Client: The target is a secreted protein/lipoprotein from Longispora.

Target sequence: MSNLVERGLVLVALTLLPAVTACQEHTEAKKPTVTRPPVSTPAASSPSADPLTMAGRQAEDAYRGMWTSYLAASRIPDPNFPDLRRHASGAALTILVKGVQQTKEKGLLERGDFVLQPSVAALQPPSAPTKATVNDCVDTSATSMYKADGSPYQDTPGGKRLLIATLEIVDGTWKVVDFGLRAVGTCA

Starting minibinder: MSLEEYLAAAGYTLEEYAEMYREGRARLSFNEETDTYELILRDEDGEETTVTLTPDEAEEIKVYHFRR

Computed backbone of the complex, before any changes:
Amino acid sequence: MSNLVERGLVLVALTLLPAVTACQEHTEAKKPTVTRPPVSTPAASSPSADPLTMAGRQAEDAYRGMWTSYLAASRIPDPNFPDLRRHASGAALTILVKGVQQTKEKGLLERGDFVLQPSVAALQPPSAPTKATVNDCVDTSATSMYKADGSPYQDTPGGKRLLIATLEIVDGTWKVVDFGLRAVGTCA
Amino acid sequence: MSLEEYLAAAGYTLEEYAEMYREGRARLSFNEETDTYELILRDEDGEETTVTLTPDEAEEIKVYHFRR
Repeated sequence: MSNLVERGLVLVALTLLPAVTACQEHTEAKKPTVTRPPVSTPAASSPSADPLTMAGRQAEDAYRGMWTSYLAASRIPDPNFPDLRRHASGAALTILVKGVQQTKEKGLLERGDFVLQPSVAALQPPSAPTKATVNDCVDTSATSMYKADGSPYQDTPGGKRLLIATLEIVDGTWKVVDFGLRAVGTCA
Repeated sequence: MSLEEYLAAAGYTLEEYAEMYREGRARLSFNEETDTYELILRDEDGEETTVTLTPDEAEEIKVYHFRR
């Protein structure tokens, strides 16, 4: 029962551990002592263990990876950029490909990065998640479009946009399969 | 059906829709009970209209707004 999953622990629970006067990160192998409930088997503290925590991290990583791949494609621009398929599938992939295709057809490219603050809102089923919902407030204000030929172009400013993404395991890998992105100014 | 065509069937021009979107009065939602996409539009008086969309129509809206 590891729901506390957390062992969750995590509440949160923790014996402190004894220990820490020393104040640097650094000095000696410090793995220590840590934390939390006395781990009955030290070697087992690795991966942990908690399937929900692991699935949530994997879903979040796929979500962030999707935007990294989109921005890499959009700065070329290349709607056939192979990395677009790495973290996206289904409707999500189609939206990204068509977005990059439109940028290319207009003679533009995109530069900059998004600022992301995703949260995993749901994982199903809890015992071995294969679906996730991620909410985000995607800040697009640090990106802009430019003419690929270098002539002047005045882009419309970006901003914070509410997003809900659905992820699933596709062929053994977490991918974003759909998302809805609302207008600038919609983050509460 | 194209975005302009199904908006017109619901009584809206594309420009009216774009203004509703910018004002936070348009959203796309998935209805799990009916397994359908719905475009939900709120007029200035607060009255909502729901337009049921095919998956391809919902995709077109998402692409339309991706950079807007």

Consultant: All structures and binding outcomes here are computed, not measured.

Client: What happens on changing the binder's lysine 62 to histidine and arginine 68 to tryptophan? Lys62 rests on target Ile95, forms a salt bridge with Asp178 and hydrogen-bonds to the Phe179 backbone. Arg68 only grazes target Arg161.

Consultant: The mutant ranks worse, with no reliable placement on the target. Histidine is shorter and mostly uncharged, so it may forfeit the salt bridge, though tryptophan could also be responsible.

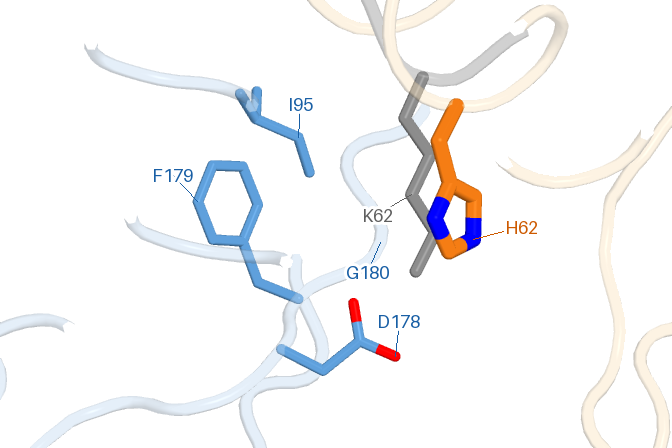
Lysine 62 to histidine, overlaid on the earlier pose near target Ile95, Asp178 and Phe179, with the old side chain gray, the new orange and target residues blue. Here and below, any dashes link polar atoms that lie close in one sampled model; the text follows the consensus of the predictions, so the two can differ.

Client: And tyrosine 21 to asparagine? From the binder's second helix, Tyr21 hydrogen-bonds to target Arg161 and the backbones of Leu181 and Ala183, and lies against Arg182 and Ala183.

Consultant: This is predicted to diminish binding, and the pose becomes uncertain. Asparagine probably cannot match the ring's reach and packing.

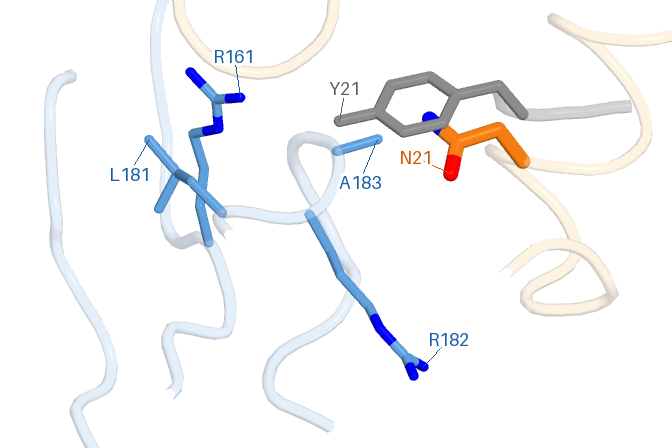
Tyrosine 21 to asparagine beside target Arg161 and Leu181 through Ala183.

Client: What about arginine 67 to leucine, in the third helix? Arg67 pairs with target Glu110 and touches Met145.

Consultant: Predicted affinity holds about level, so the start remains the working design. The binder shifts and leucine settles against target Gly99 and Gln102, perhaps compensating for the salt bridge.

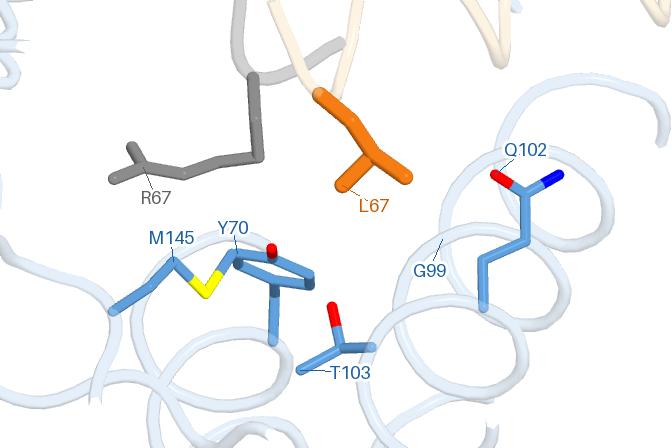
Arginine 67 to leucine near target Gly99, Gln102 and Met145, with the old binder overlaid on the new pose.

Client: Suppose tyrosine 21 to asparagine comes with phenylalanine 66 to alanine. Besides Tyr21's contacts, this involves Phe66's pocket of target Trp67, Tyr70, Ile95, Leu96, Gly99, Phe179 and Leu181, and its backbone bond to Arg161.

Consultant: The modelled interface deteriorates sharply, leaving no dependable pose. Asparagine alone cost less, which suggests that emptying this hydrophobic pocket adds to the damage.

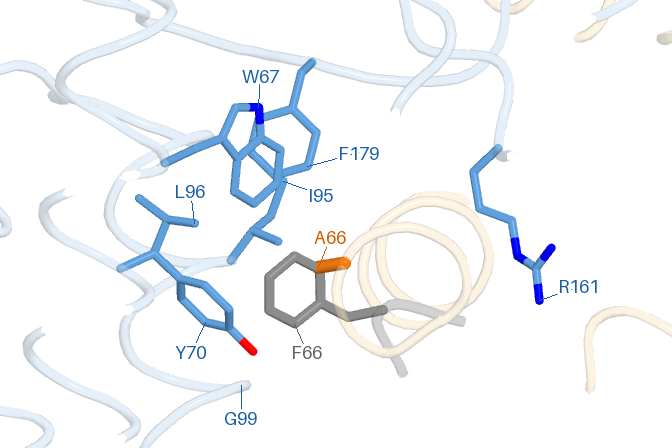
Phenylalanine 66 to alanine among target Trp67, Tyr70, Ile95, Leu96 and Phe179.

Client: How does arginine 68 to methionine fare? That residue ends the binder, just brushing target Arg161.

Consultant: Predicted affinity increases greatly, and this becomes the working design. Methionine also merely brushes Arg161, but the pose moves: binder Arg67 leaves target Met145, leans on Gly99 and hydrogen-bonds to its backbone and to Gln102. Removing a positive charge near Arg161 may permit this seating.

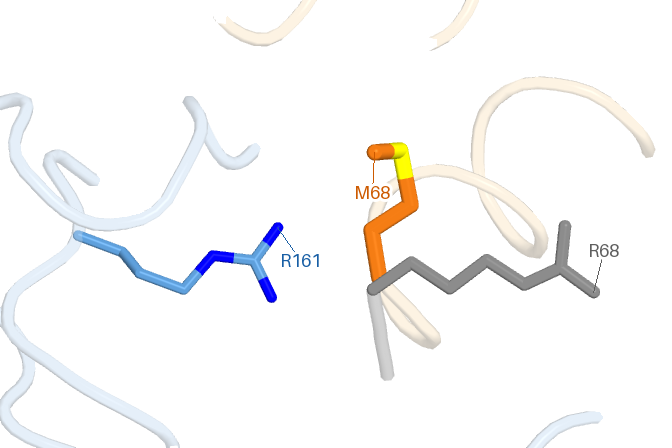
Arginine 68 to methionine beside target Arg161.

Client: And tyrosine 37 to methionine? In the working design, this second-strand residue hydrogen-bonds to target Asp178.

Consultant: The ranking hardly moves, and Tyr37 stays. The binder shifts and methionine finds no lasting contact, so that bond appears dispensable.

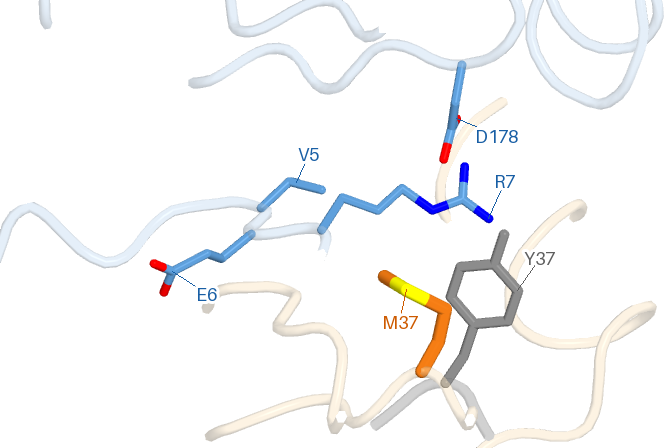
Tyrosine 37 to methionine near target Arg7 and Asp178.

Client: What of tyrosine 21 to methionine with lysine 62 to proline? Tyr21 engages target Arg161 and Leu181 through Ala183, while Lys62 holds Ile95 and Asp178.

Consultant: The pair ranks far worse and yields no trustworthy pose. Methionine lacks the hydroxyl, while proline removes the charge and may distort the helix; either could explain it.

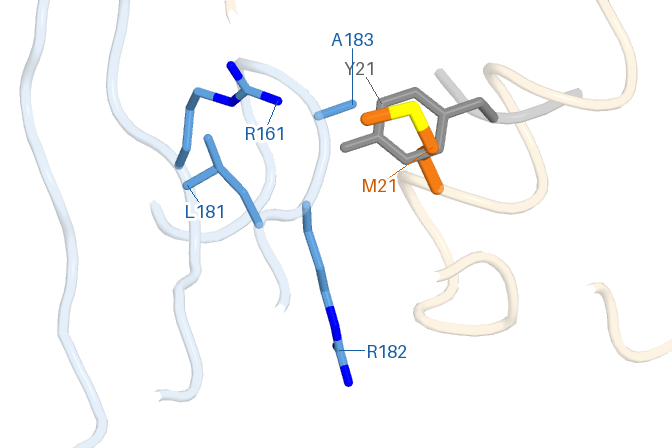
Tyrosine 21 to methionine beside target Arg161 and Leu181 through Ala183.

Client: Consider histidine 65 to leucine. His65 bonds to target Arg161 through its backbone only.

Consultant: Predicted affinity decreases steeply, and no clear pose emerges. Leucine has the same backbone, so the contacts don't explain this.

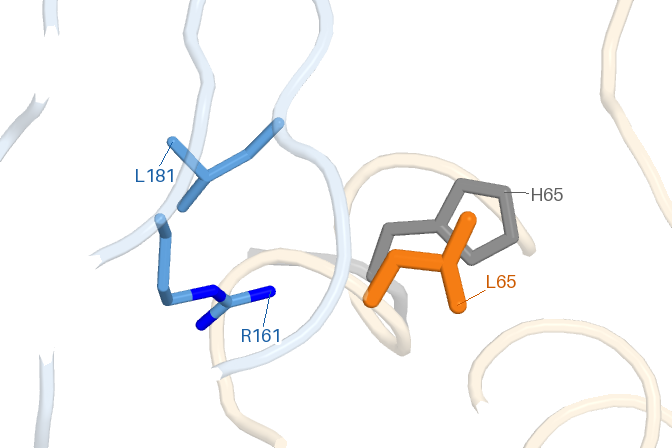
Histidine 65 to leucine near target Arg161 and Leu181.

Client: What about histidine 65 to glutamate with phenylalanine 66 to leucine? Both backbones bond to target Arg161, and Phe66 fills the hydrophobic pocket.

Consultant: The modelled interface improves, and both changes enter the working design. Glu65 keeps its backbone bond, while Leu66 loses its own and touches just target Trp67, Tyr70, Ile95 and Leu96. In the shifted pose, binder Tyr21 and Lys62 gain bonds to the target's Arg182 and Phe179 backbones, and Arg67 reaches Lys106. Binder Glu59's bridge to target Lys98 and Arg67's bond to Gln102 disappear. Glutamate may suit the positive Arg161, but neither change can take sole credit.

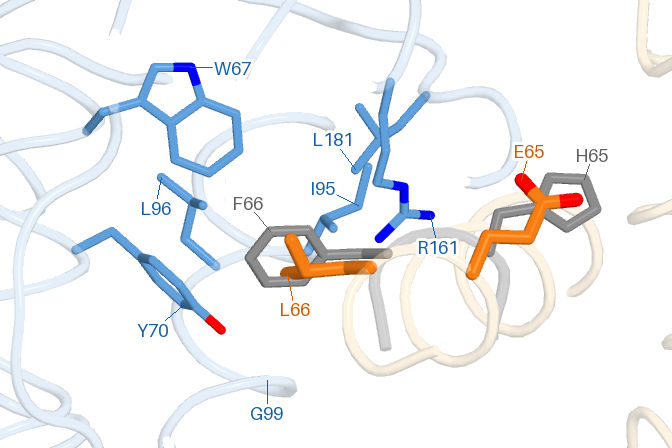
Phenylalanine 66 to leucine and histidine 65 to glutamate near target Trp67, Tyr70, Ile95, Leu96 and Arg161.

Client: And tyrosine 21 to glutamine with glutamate 65 to alanine? Both residues bond to target Arg161, and Tyr21 also grips Leu181 through Ala183.

Consultant: This is predicted to diminish binding heavily. The pose shifts, and although Ala65 retains the backbone bond, Gln21 scarcely reaches target Ala183. Losing tyrosine's network is a likely cause, possibly alongside the lost charge.

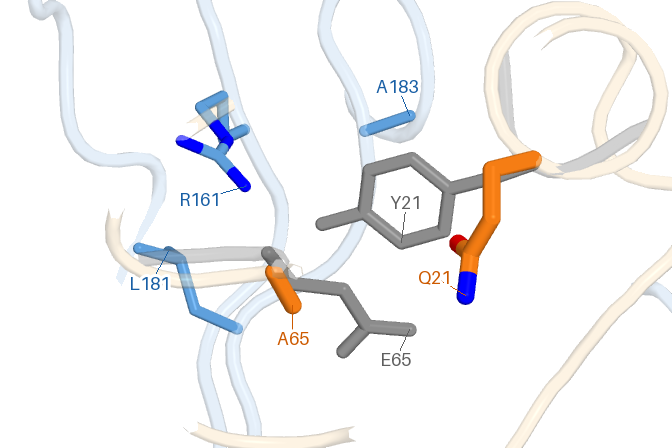
Tyrosine 21 to glutamine and glutamate 65 to alanine near target Arg161, Leu181 and Ala183, with the old binder overlaid on the new pose.

Client: Suppose we swap charges, glutamate 65 to arginine and arginine 67 to glutamate? Glu65 has its backbone bond to target Arg161. Arg67 bonds to target Thr103 and the Gly99 backbone, and lies along Gln102 and Lys106.

Consultant: The mutant ranks much worse, without a settled pose. Arg65 might repel target Arg161, and Glu67 may be unable to replace arginine's hydrogen bonds.

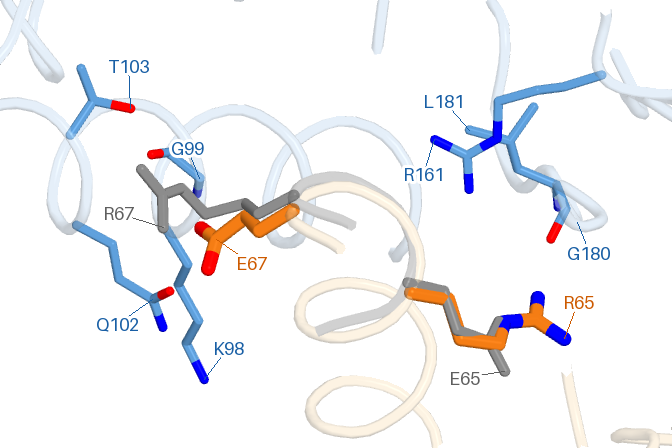
Arginine 67 to glutamate and glutamate 65 to arginine, overlaid on the earlier pose near target Gly99, Gln102, Thr103 and Arg161.

Client: How about tyrosine 21 to tryptophan with arginine 67 to leucine? Tyr21 bonds to target Arg161 and the Leu181 to Ala183 backbone, and Arg67 to Gly99 and Thr103.

Consultant: The modelled interface deteriorates badly. Trp21 still covers target Arg182 and Ala183, and Leu67 meets Gly99 and Gln102, but neither forms hydrogen bonds. Leucine was tolerated earlier, which points toward tryptophan, although Arg67 has since acquired new partners.

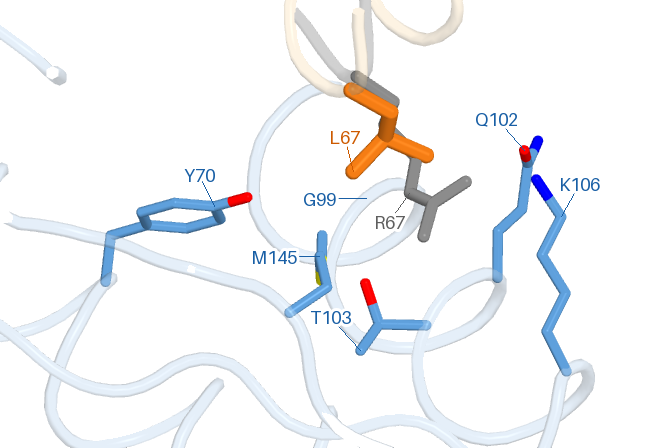
Arginine 67 to leucine near target Gly99, Gln102, Thr103 and Lys106.

Client: What if we change leucine 66 to phenylalanine and methionine 68 to arginine, their starting identities? Leu66 sits against target Trp67, Tyr70, Ile95 and Leu96, and Met68 skims Arg161.

Consultant: Predicted affinity decreases markedly. Phe66 recovers its broader contacts, and Arg68 brushes target Thr156, Arg161 and Val184. However, the binder shifts, its Val63 leaving target Ile95 and its Arg67 leaving Lys106. Given methionine's earlier effect alone, the restored positive charge is a plausible culprit.

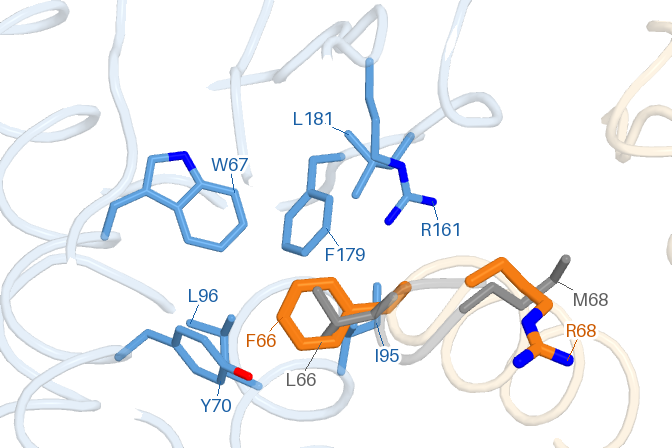
Leucine 66 to phenylalanine and methionine 68 to arginine near target Trp67, Tyr70, Arg161 and Phe179.

Client: And glutamate 59 to leucine? Glu59, in the third helix, rests on target Ala91 and Thr94.

Consultant: Predicted binding is essentially unchanged, so the change is not kept. Leucine adds target Ile95 in a shifted pose, apparently to little benefit.

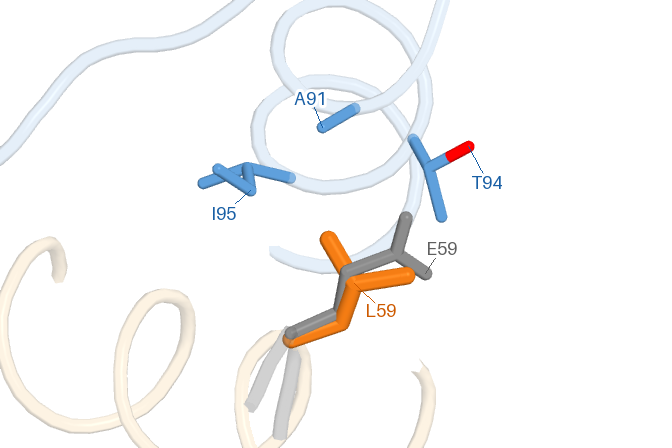
Glutamate 59 to leucine beside target Ala91, Thr94 and Ile95.

Client: What about glutamate 59 to leucine together with leucine 66 to glycine? Glu59 touches target Ala91 and Thr94, and Leu66 occupies the pocket by Trp67 and Tyr70.

Consultant: That ranks far worse, with no convincing placement. Since Leu59 alone was neutral, glycine is the likely cause, vacating the pocket and loosening the helix.

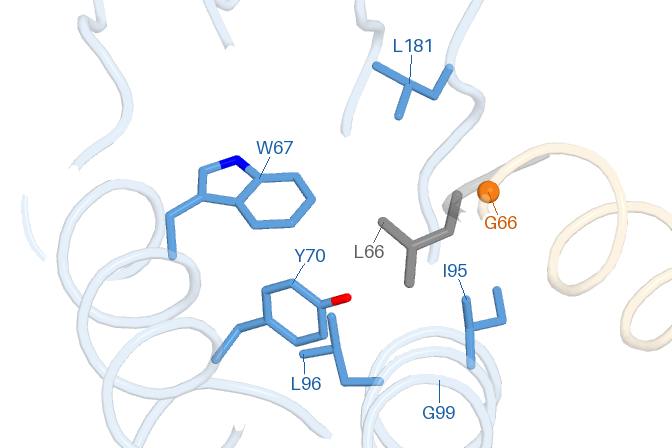
Leucine 66 to glycine, overlaid on the earlier pose near target Trp67, Tyr70, Ile95 and Leu96.

Client: And serine 29 to tyrosine with glutamate 59 to isoleucine? Ser29, in the first strand, has no regular target contact, while Glu59 meets target Ala91 and Thr94.

Consultant: The pair is predicted to boost binding and becomes the working design. Tyr29 likewise has no regular contact, whereas Ile59 spans target Ala91, Thr94, Ile95 and Lys98. As the pose shifts, binder Glu60 pairs with target Lys98 and Arg67 settles on Thr103, though Arg27 nears the like-charged Arg182. Isoleucine's branched shape may fit this helix surface, but leucine gave no gain, and an indirect effect of Tyr29 remains possible.

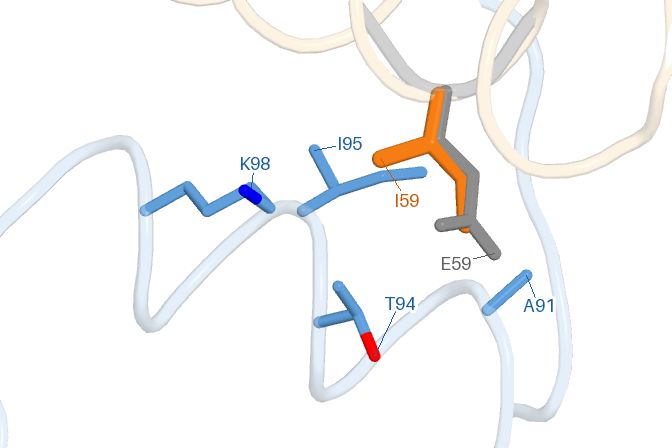
Glutamate 59 to isoleucine beside target Ala91, Thr94, Ile95 and Lys98, with the old binder overlaid on the new pose.

Client: Which design is best overall?

Consultant: This one, carrying Tyr29, Ile59, Glu65, Leu66 and Met68. It ranks far better than the start, with a confidently predicted interface.

Final sequence: MSLEEYLAAAGYTLEEYAEMYREGRARLYFNEETDTYELILRDEDGEETTVTLTPDEAIEIKVYELRM

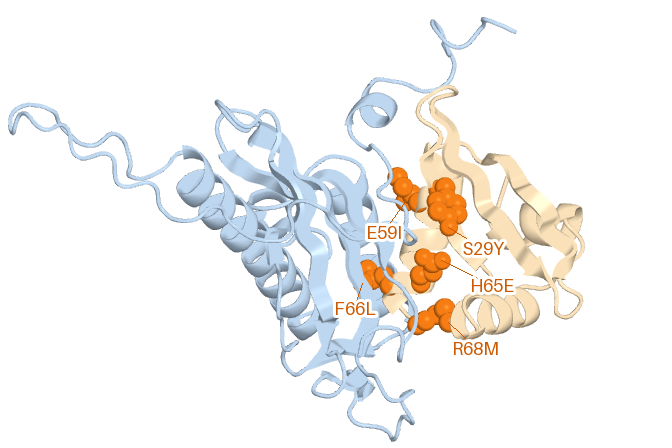
The final complex, with the target pale blue, the binder pale orange and side chains that differ from the start as orange spheres.

Client: So what does this target want from a binder?

Consultant: The predictions favor a helix lying along target Ala91 to Thr103, with a substantial hydrophobic side chain at binder position 66 in the pocket by Trp67 and Tyr70. Leucine suffices, and Ile59 and Val63 extend the packing. They also favor tyrosine at 21, combining ring packing with bonds to target Arg161 and the Leu181 to Ala183 backbone. Binder Lys62 pairs with target Asp178, Glu60 with Lys98, and Arg67 bonds to Gly99, Gln102 and Thr103. Near target Arg161, the preference is for methionine at binder position 68 and, less certainly, glutamate at 65.

They argue against replacing Tyr21, shrinking 66 to alanine or glycine, and placing leucine at 65 or arginine at 68. Replacing Lys62 or putting arginine at 65 also looks risky, although those changes only appear alongside others.